# Side-chain swaps in a minibinder for a YraN family protein

The target is a YraN family protein from Eubacteriales, possibly a single domain of it.

Target sequence: MSGRRAAERGRWGEEQVERELQRRGYTIRARRCRSRYGEIDLIAENEAFLAFVEVKFRSSCAYGSGLEAVDARKQCRLRQTAELYLSANPAEKQPRFDVAEVCPAEEAGRVTITYIENAF

Starting minibinder, 84 residues: MDEEMKKYIKELKEAPSSNKPKGKVFLLMLRVINYIERAKSKGEKLSEEEKEEYREALEGGFEYFEKRGLGDFSKKDELIEKLL

Structure prediction before any mutation:
């Protein structure tokens, strides 16, 4: 149950973040961008920024001021993967690392997304 | 330190006064940061001279963005300290 259900929840959560980004005027440039170092969940672009987005799932937003930044090892892997991406895809927009926190909403079947620009 | 990295360091030190595109400067910073992290993961020790070169390069990259109002780098000193 844990592995398969976690993956299905992960994919669904990423899709919710994609929709939110699109509502905010972003175009999705890539999904699950992989390298030998790691994976970037979403790469999105608007008129000003090219965002490398990490999607994090939380079981509850009750304590929304949690200081769970992306840990240092994950940051390292994201930077390494972004380097490879930018080498192959020169950016005209300002690159940025963002975090989207996905929490269950009170209404079933919905989520609350807390979007943190310039997270690291 | 290889010759390619020396070139990136020089470009970053000169970036604040250059017309280099912001995406390129960001990529150069990632290349330097990632190079340092790879060396550390292999157990390599950085000489004090190398640390100073890396610090000057990264400070040049942050200055490039700060002068242009591009982003928030309030934690730049913490990042450099953890790297070096």

The target's site includes a helical face running from Cys76 to Ser87, the strand residues Gln94, Pro95 and Phe97, and loops around Glu92 and Asn118. The binder meets it mainly with its second helix.

All structures and binding outcomes here are computed predictions, and none comes from an experiment. Each variant carries one swap and is compared with the incumbent, the best design so far.

## Variant 1

Problem: Binder Arg31, in helix 2, rests against target Glu83 and hydrogen-bonds to Ser87. Is predicted binding worse or better with glutamine in place of Arg31?

Solution: Far worse. The model finds no reliable placement for the binder. Shorter and uncharged, glutamine probably cannot both reach Ser87 and complement the acidic Glu83.

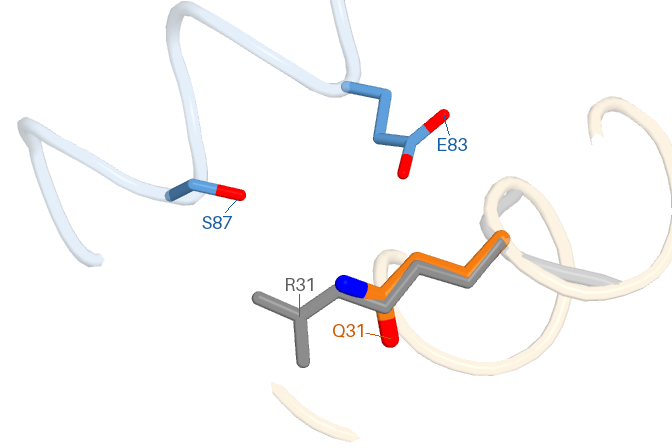
Glutamine (orange) in place of Arg31 (gray), overlaid on the incumbent's pose, with target Glu83 and Ser87 in blue. Here and below, any dashes link polar atoms that lie close in one sampled model; the text goes by what most predictions agree on, which may be fewer bonds.

## Variant 2

Problem: Binder Asn34, in helix 2, lies against target Arg79 and Gln80, hydrogen-bonding to Glu83 and the Arg79 backbone. Does histidine in place of Asn34 weaken or strengthen predicted binding?

Solution: It weakens it greatly, leaving no convincing complex. The bulkier ring may be unable to reproduce the amide's hydrogen-bond geometry.

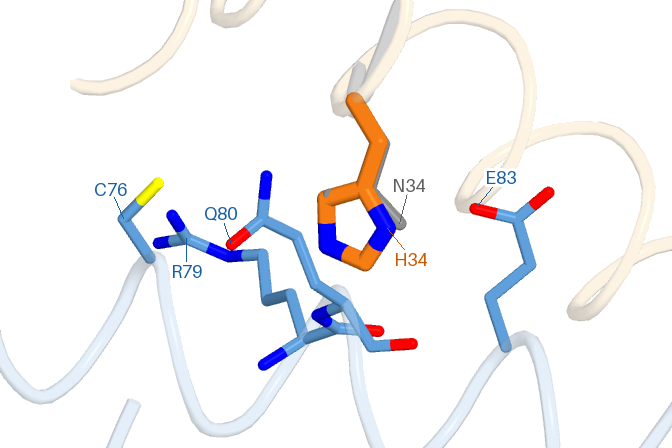
Histidine in place of Asn34, overlaid on the incumbent's pose near target Arg79, Gln80 and Glu83.

## Variant 3

Problem: Binder Leu27, in helix 2, contacts target Glu83 and Leu86. With tyrosine in place of Leu27, is the binder a weaker or stronger partner?

Solution: Much weaker, the prediction suggests. Its position on the target becomes uncertain, perhaps because a large ring with a polar tip fits poorly beside Leu86.

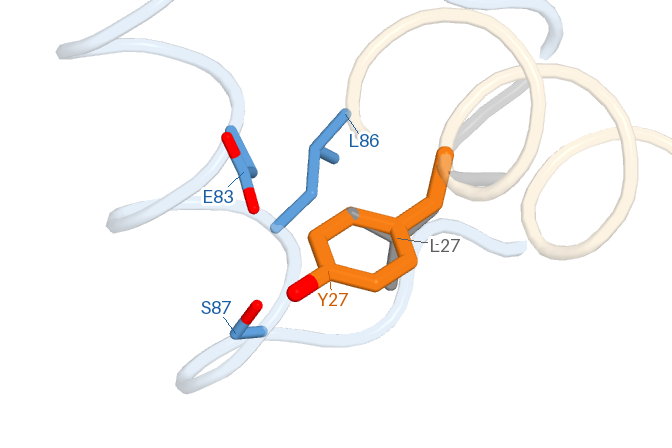
Tyrosine in place of Leu27, overlaid on the incumbent's pose near target Glu83, Leu86 and Ser87.

## Variant 4

Problem: Binder Glu37, in helix 2, touches target Cys76 and forms a salt bridge with Arg79. Is the version with lysine in place of Glu37 predicted to bind better than the incumbent?

Solution: No, it is a far poorer binder in the model, with no dependable docking. Reversing the charge likely turns attraction to Arg79 into repulsion.

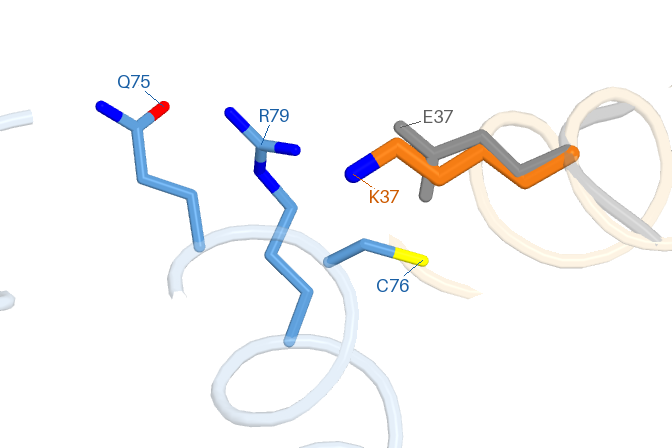
Lysine in place of Glu37, overlaid on the incumbent's pose near target Cys76 and Arg79.

## Variant 5

Problem: Binder Leu30, in helix 2, nestles among target Arg79, Ala82, Glu83 and Phe97. Does phenylalanine in place of Leu30 tighten or loosen the modelled complex?

Solution: It loosens it sharply, and no trustworthy arrangement emerges. Both residues are hydrophobic, so the rigid ring's size and shape are the likely trouble.

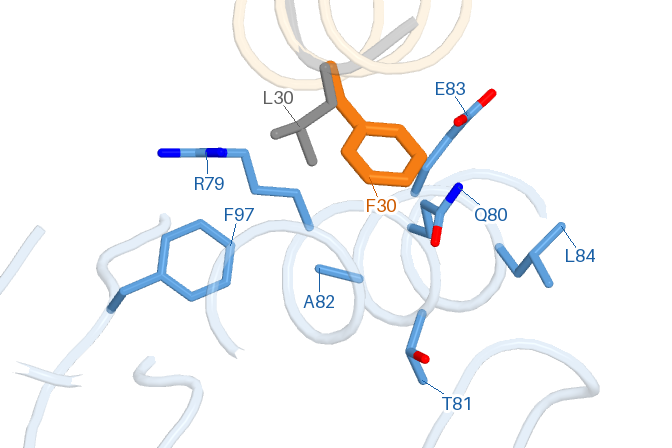
Phenylalanine in place of Leu30, overlaid on the incumbent's pose near target Arg79, Ala82, Glu83 and Phe97.

## Variant 6

Problem: Binder Asp72, in a loop, hydrogen-bonds through its backbone to target Asn118. Would you keep or drop proline in place of Asp72?

Solution: Keep it; predicted binding improves, and this variant becomes the incumbent. Proline only grazes Asn118, so contacts do not explain the gain. Its ring may stiffen the loop in a useful shape.

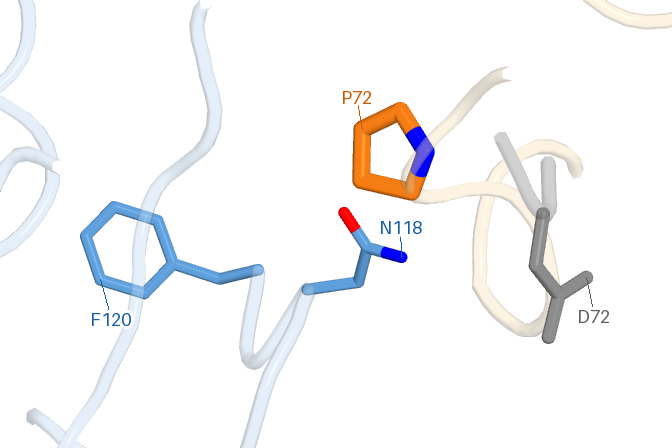
Proline in place of Asp72, with target Asn118 and Phe120.

## Variant 7

Problem: Binder Leu79, in helix 4, just brushes target Arg79. Is predicted binding worse or better with alanine in place of Leu79?

Solution: Far worse. Alanine makes no lasting target contact, and the binder shifts. Its Lys22 leaves target Lys93, and its Arg31 loses a salt bridge to Glu83. Leucine may support the binder's own fold.

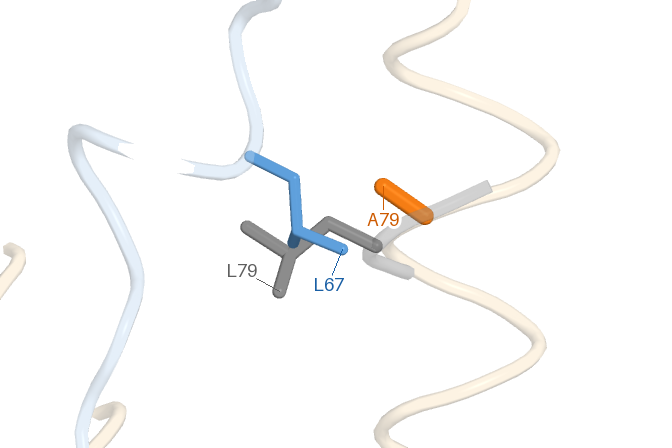
Alanine in place of Leu79, with the earlier binder overlaid on the new pose and target Leu67 drawn.

## Variant 8

Problem: Binder Asn34 links target Glu83 and the Arg79 backbone through hydrogen bonds. Does serine in place of Asn34 weaken or strengthen modelled binding?

Solution: It weakens it severely, and the binder cannot be placed with confidence. Serine is polar but probably too short to span both partners.

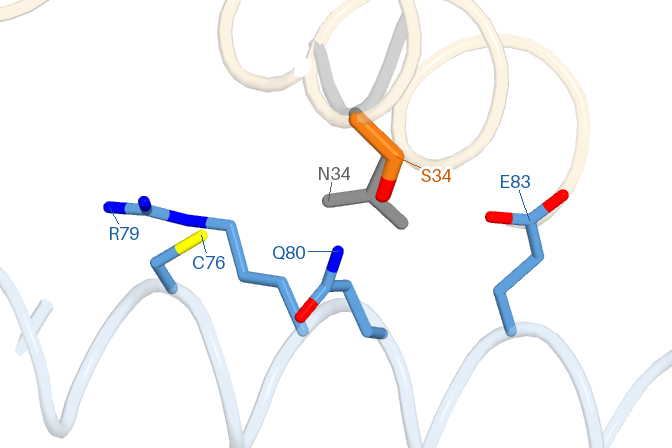
Serine in place of Asn34, overlaid on the incumbent's pose near target Arg79, Gln80 and Glu83.

## Variant 9

Problem: Binder Gly71, in the loop beside Pro72, has no consistent target contact. Does glutamine in place of Gly71 make a weaker or stronger partner?

Solution: Stronger, by prediction, so the swap joins Pro72 in the incumbent. Glutamine lightly touches target Gln94 and Asn118. Elsewhere, binder Pro21 meets target Glu92, while binder Lys22 and Gly23 gain backbone-to-backbone hydrogen bonds with Glu92 and Ala91, respectively. Lys22's contact with target Lys93 and binder Arg31's salt bridge to Glu83 disappear. Replacing flexible glycine may steady the loop and subtly reseat the binder.

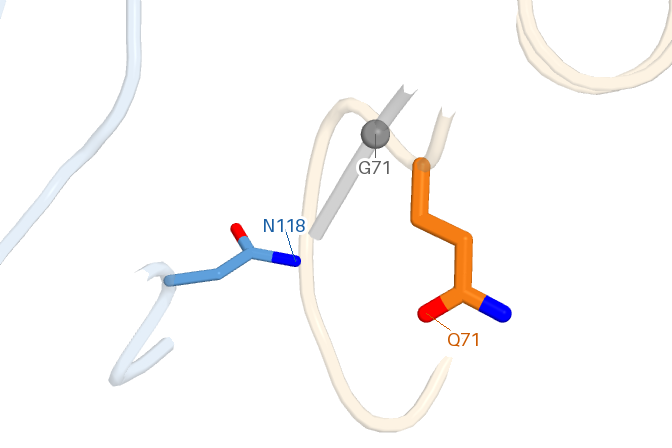
Glutamine in place of Gly71, with target Asn118.

## Variant 10

Problem: Binder Ser74, in a loop, leans on target Asn118 and hydrogen-bonds to the backbones of Asn118, Ala119 and Phe120. Does asparagine in place of Ser74 give a better predicted binder than the incumbent?

Solution: No, they are about on par, and the incumbent stays. Asparagine keeps the bonds to Asn118 and Ala119 and rests against Ala119 and Phe120, plausibly an even trade.

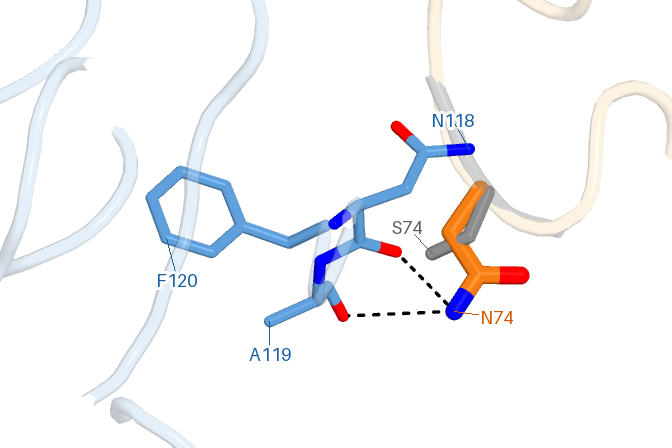
Asparagine in place of Ser74, with target Asn118, Ala119 and Phe120.

## Variant 11

Problem: With Gln71 and Pro72 now in the binder, its Leu30 still sits among target Arg79, Ala82, Glu83 and Phe97. Does phenylalanine in place of Leu30 tighten or loosen this modelled complex?

Solution: It loosens it drastically, again without a credible binding arrangement. The loop swaps apparently do nothing to accommodate the ring.

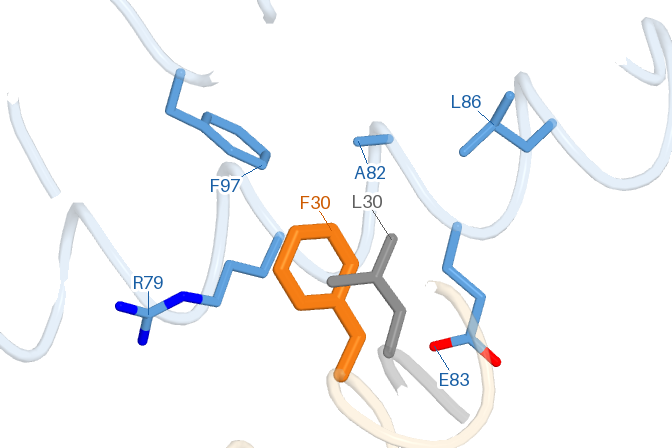
Phenylalanine in place of Leu30, with target Arg79, Ala82, Glu83, Leu86 and Phe97.

## Variant 12

Problem: Binder Phe65, in helix 3, lies against target Gln94. Would you keep or drop glutamine in place of Phe65?

Solution: Either way; predicted binding hardly shifts, so the incumbent stands. Glutamine only skims Gln94. Binder residues 21 to 23 lose their contacts with target Ala91 and Glu92, while Lys22 regains target Lys93. The aromatic ring seems dispensable.

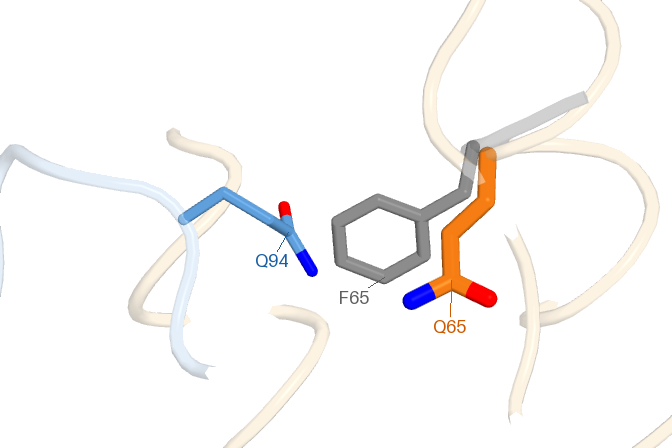
Glutamine in place of Phe65, with target Gln94.

## Variant 13

Problem: Binder Asn34 touches target Gln80 alongside its hydrogen bonds to Arg79 and Glu83. Is computed binding worse or better with tyrosine in place of Asn34?

Solution: Worse. Tyrosine contacts Gln80 but makes neither bond, which likely explains the decline. Binder Lys22, Gly23 and Ser74 also lose hydrogen bonds to the target's backbone, although Lys22 recovers its contact with target Lys93 and binder Arg31 its salt bridge.

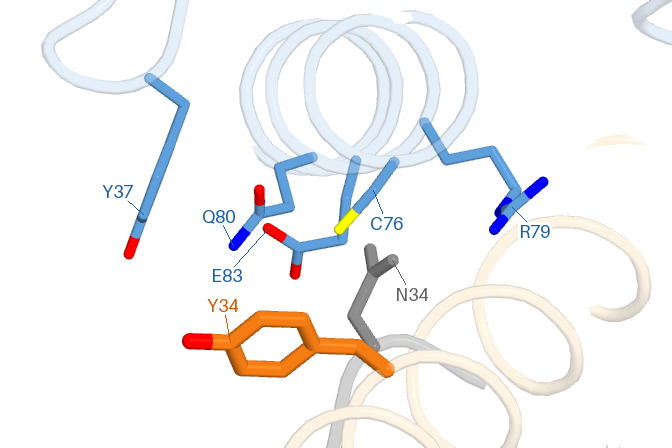
Tyrosine in place of Asn34, with target Tyr37, Arg79, Gln80 and Glu83.

## Variant 14

Problem: Binder Phe65 rests on target Gln94. Does threonine in place of Phe65 weaken or strengthen predicted binding?

Solution: Neither; it is roughly steady, and the incumbent remains. Threonine scarcely reaches Gln94, which binder Pro72 now contacts. Binder Phe73 trades packing against target Phe97 and Phe120 for a backbone hydrogen bond to Asn118, and binder Lys75 meets Phe120. These changes may cancel out.

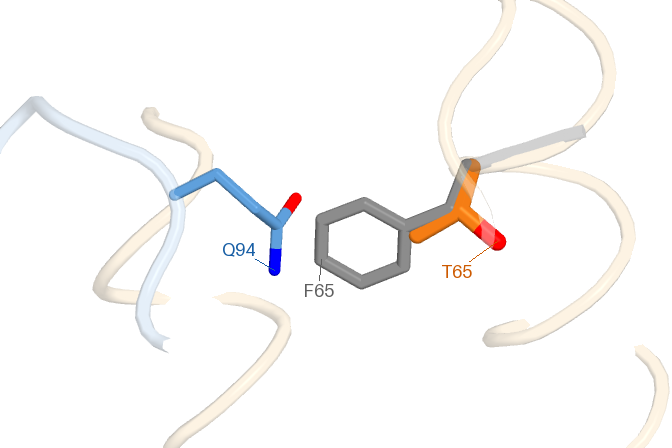
Threonine in place of Phe65, with target Gln94.

## Variant 15

Problem: Binder Leu30 fits between the target's helix and its Phe97. Does tryptophan in place of Leu30 make a weaker or stronger partner?

Solution: Far weaker, according to the model, which settles on no clear complex. As with phenylalanine, the aromatic side chain probably overfills the space.

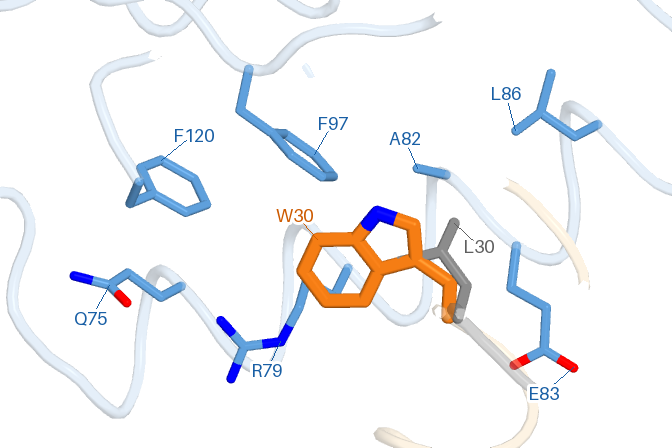
Tryptophan in place of Leu30, overlaid on the incumbent's pose near target Arg79, Ala82, Glu83 and Phe97.

## Variant 16

Problem: Binder Asn34 offers hydrogen bonds to target Arg79 and Glu83. Is the version with alanine in place of Asn34 expected to bind better than the incumbent?

Solution: No, it is predicted to be poorer. Alanine merely brushes target Gln80. Binder Arg31 regains its salt bridge, but Lys22 and Gly23 lose backbone bonds to target Glu92 and Lys93. Small and large replacements both suffer, suggesting that the amide's hydrogen bonds are what matters.

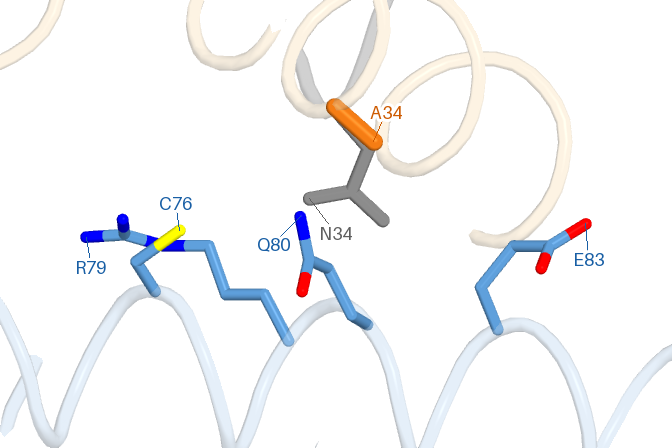
Alanine in place of Asn34, with target Arg79, Gln80 and Glu83.

## Variant 17

Problem: Binder Ile33, in helix 2, leans against target Arg79. Does glutamine in place of Ile33 tighten or loosen the modelled complex?

Solution: Neither appreciably, so the incumbent is retained. Glutamine makes only glancing contact with Arg79. Binder Leu70 trades packing against target Gln94 for a backbone hydrogen bond to it and contacts with Arg96 and Asn118, while binder Gly23 and Ser74 lose bonds to Ala91 and Asn118, respectively. Isoleucine's contact appears peripheral.

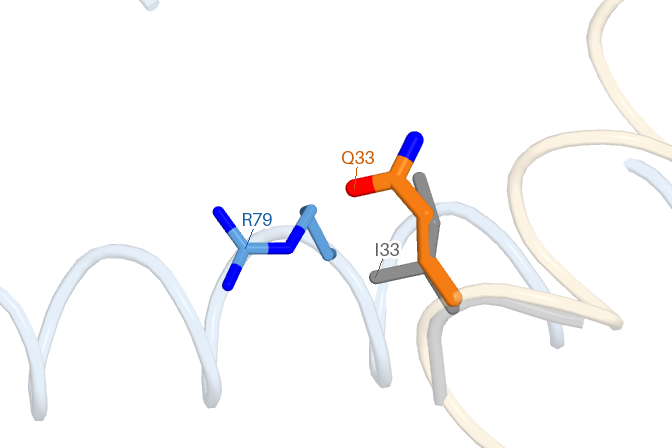
Glutamine in place of Ile33, with target Arg79.

## Variant 18

Problem: Binder Leu30 touches target Ala82 and Phe97 as well as the charged Arg79 and Glu83. Would you keep or drop arginine in place of Leu30?

Solution: Drop it; predicted binding suffers badly, and docking becomes unreliable. Like the aromatic rings, arginine is probably too large, and burying its charge may add to the cost.

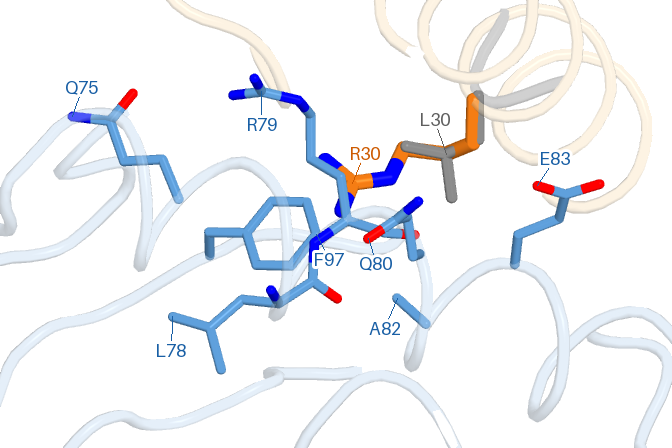
Arginine in place of Leu30, overlaid on the incumbent's pose near target Arg79, Ala82, Glu83 and Phe97.

## Variant 19

Problem: Binder Phe65 has target Gln94 as its partner. Is predicted binding worse or better with glutamate in place of Phe65?

Solution: Neither; it is essentially unchanged, and the incumbent holds. Glutamate hardly meets Gln94. Binder residues 21 to 23 release target Ala91 and Glu92, while binder Lys22 and Lys75 pick up Lys93 and Phe120, respectively. Tolerance even of a charge suggests a position at the interface's rim.

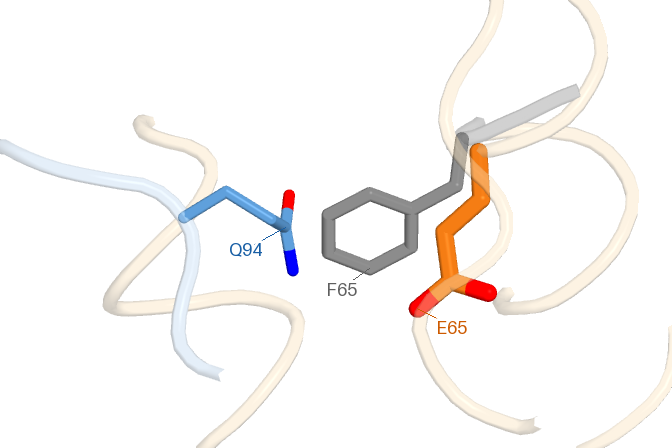
Glutamate in place of Phe65, with target Gln94.

## What this target wants from a binder

The best design is variant 9, with glutamine in place of Gly71 and proline in place of Asp72. It is predicted to bind far better than the start, with a confidently modelled interface.

Final sequence: MDEEMKKYIKELKEAPSSNKPKGKVFLLMLRVINYIERAKSKGEKLSEEEKEEYREALEGGFEYFEKRGLQPFSKKDELIEKLL

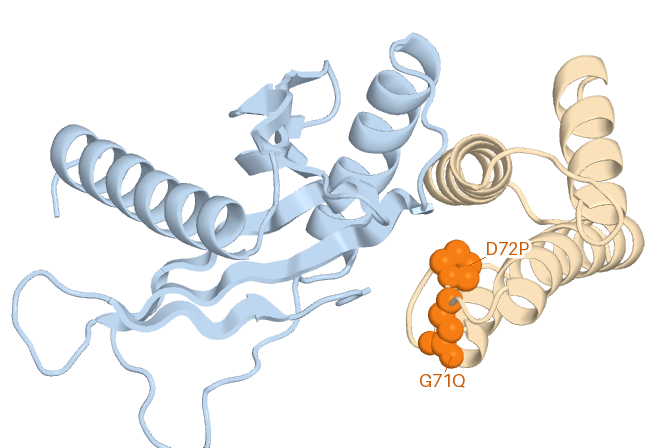
The final complex, with the target pale blue, the binder pale orange and the side chains that differ from the start as orange spheres.

The predictions favor an interface carried by the binder's second helix. Leucines at 27 and 30 join Phe26, which is not varied here, in covering the target's patch around Ala82, Leu86 and Phe97. Specific polar partners flank them: binder Arg31 for target Glu83 and Ser87, binder Asn34 for Glu83 and the Arg79 backbone, and the binder's acidic Glu37 for Arg79's charge.

Beyond that helix, the predictions favor Gln71 and Pro72 in the binder's loop, perhaps for their effect on its shape, and Leu79 despite its slight target contact. Binder position 65 accepts glutamine, threonine or glutamate, position 33 accepts glutamine, and position 74 accepts asparagine, which still bonds to the target's backbone.

The swaps to avoid, by these predictions, are aromatic rings or arginine at 30, tyrosine at 27, glutamine at 31, charge reversal at 37, trimming Leu79 to alanine, and giving up the amide at 34.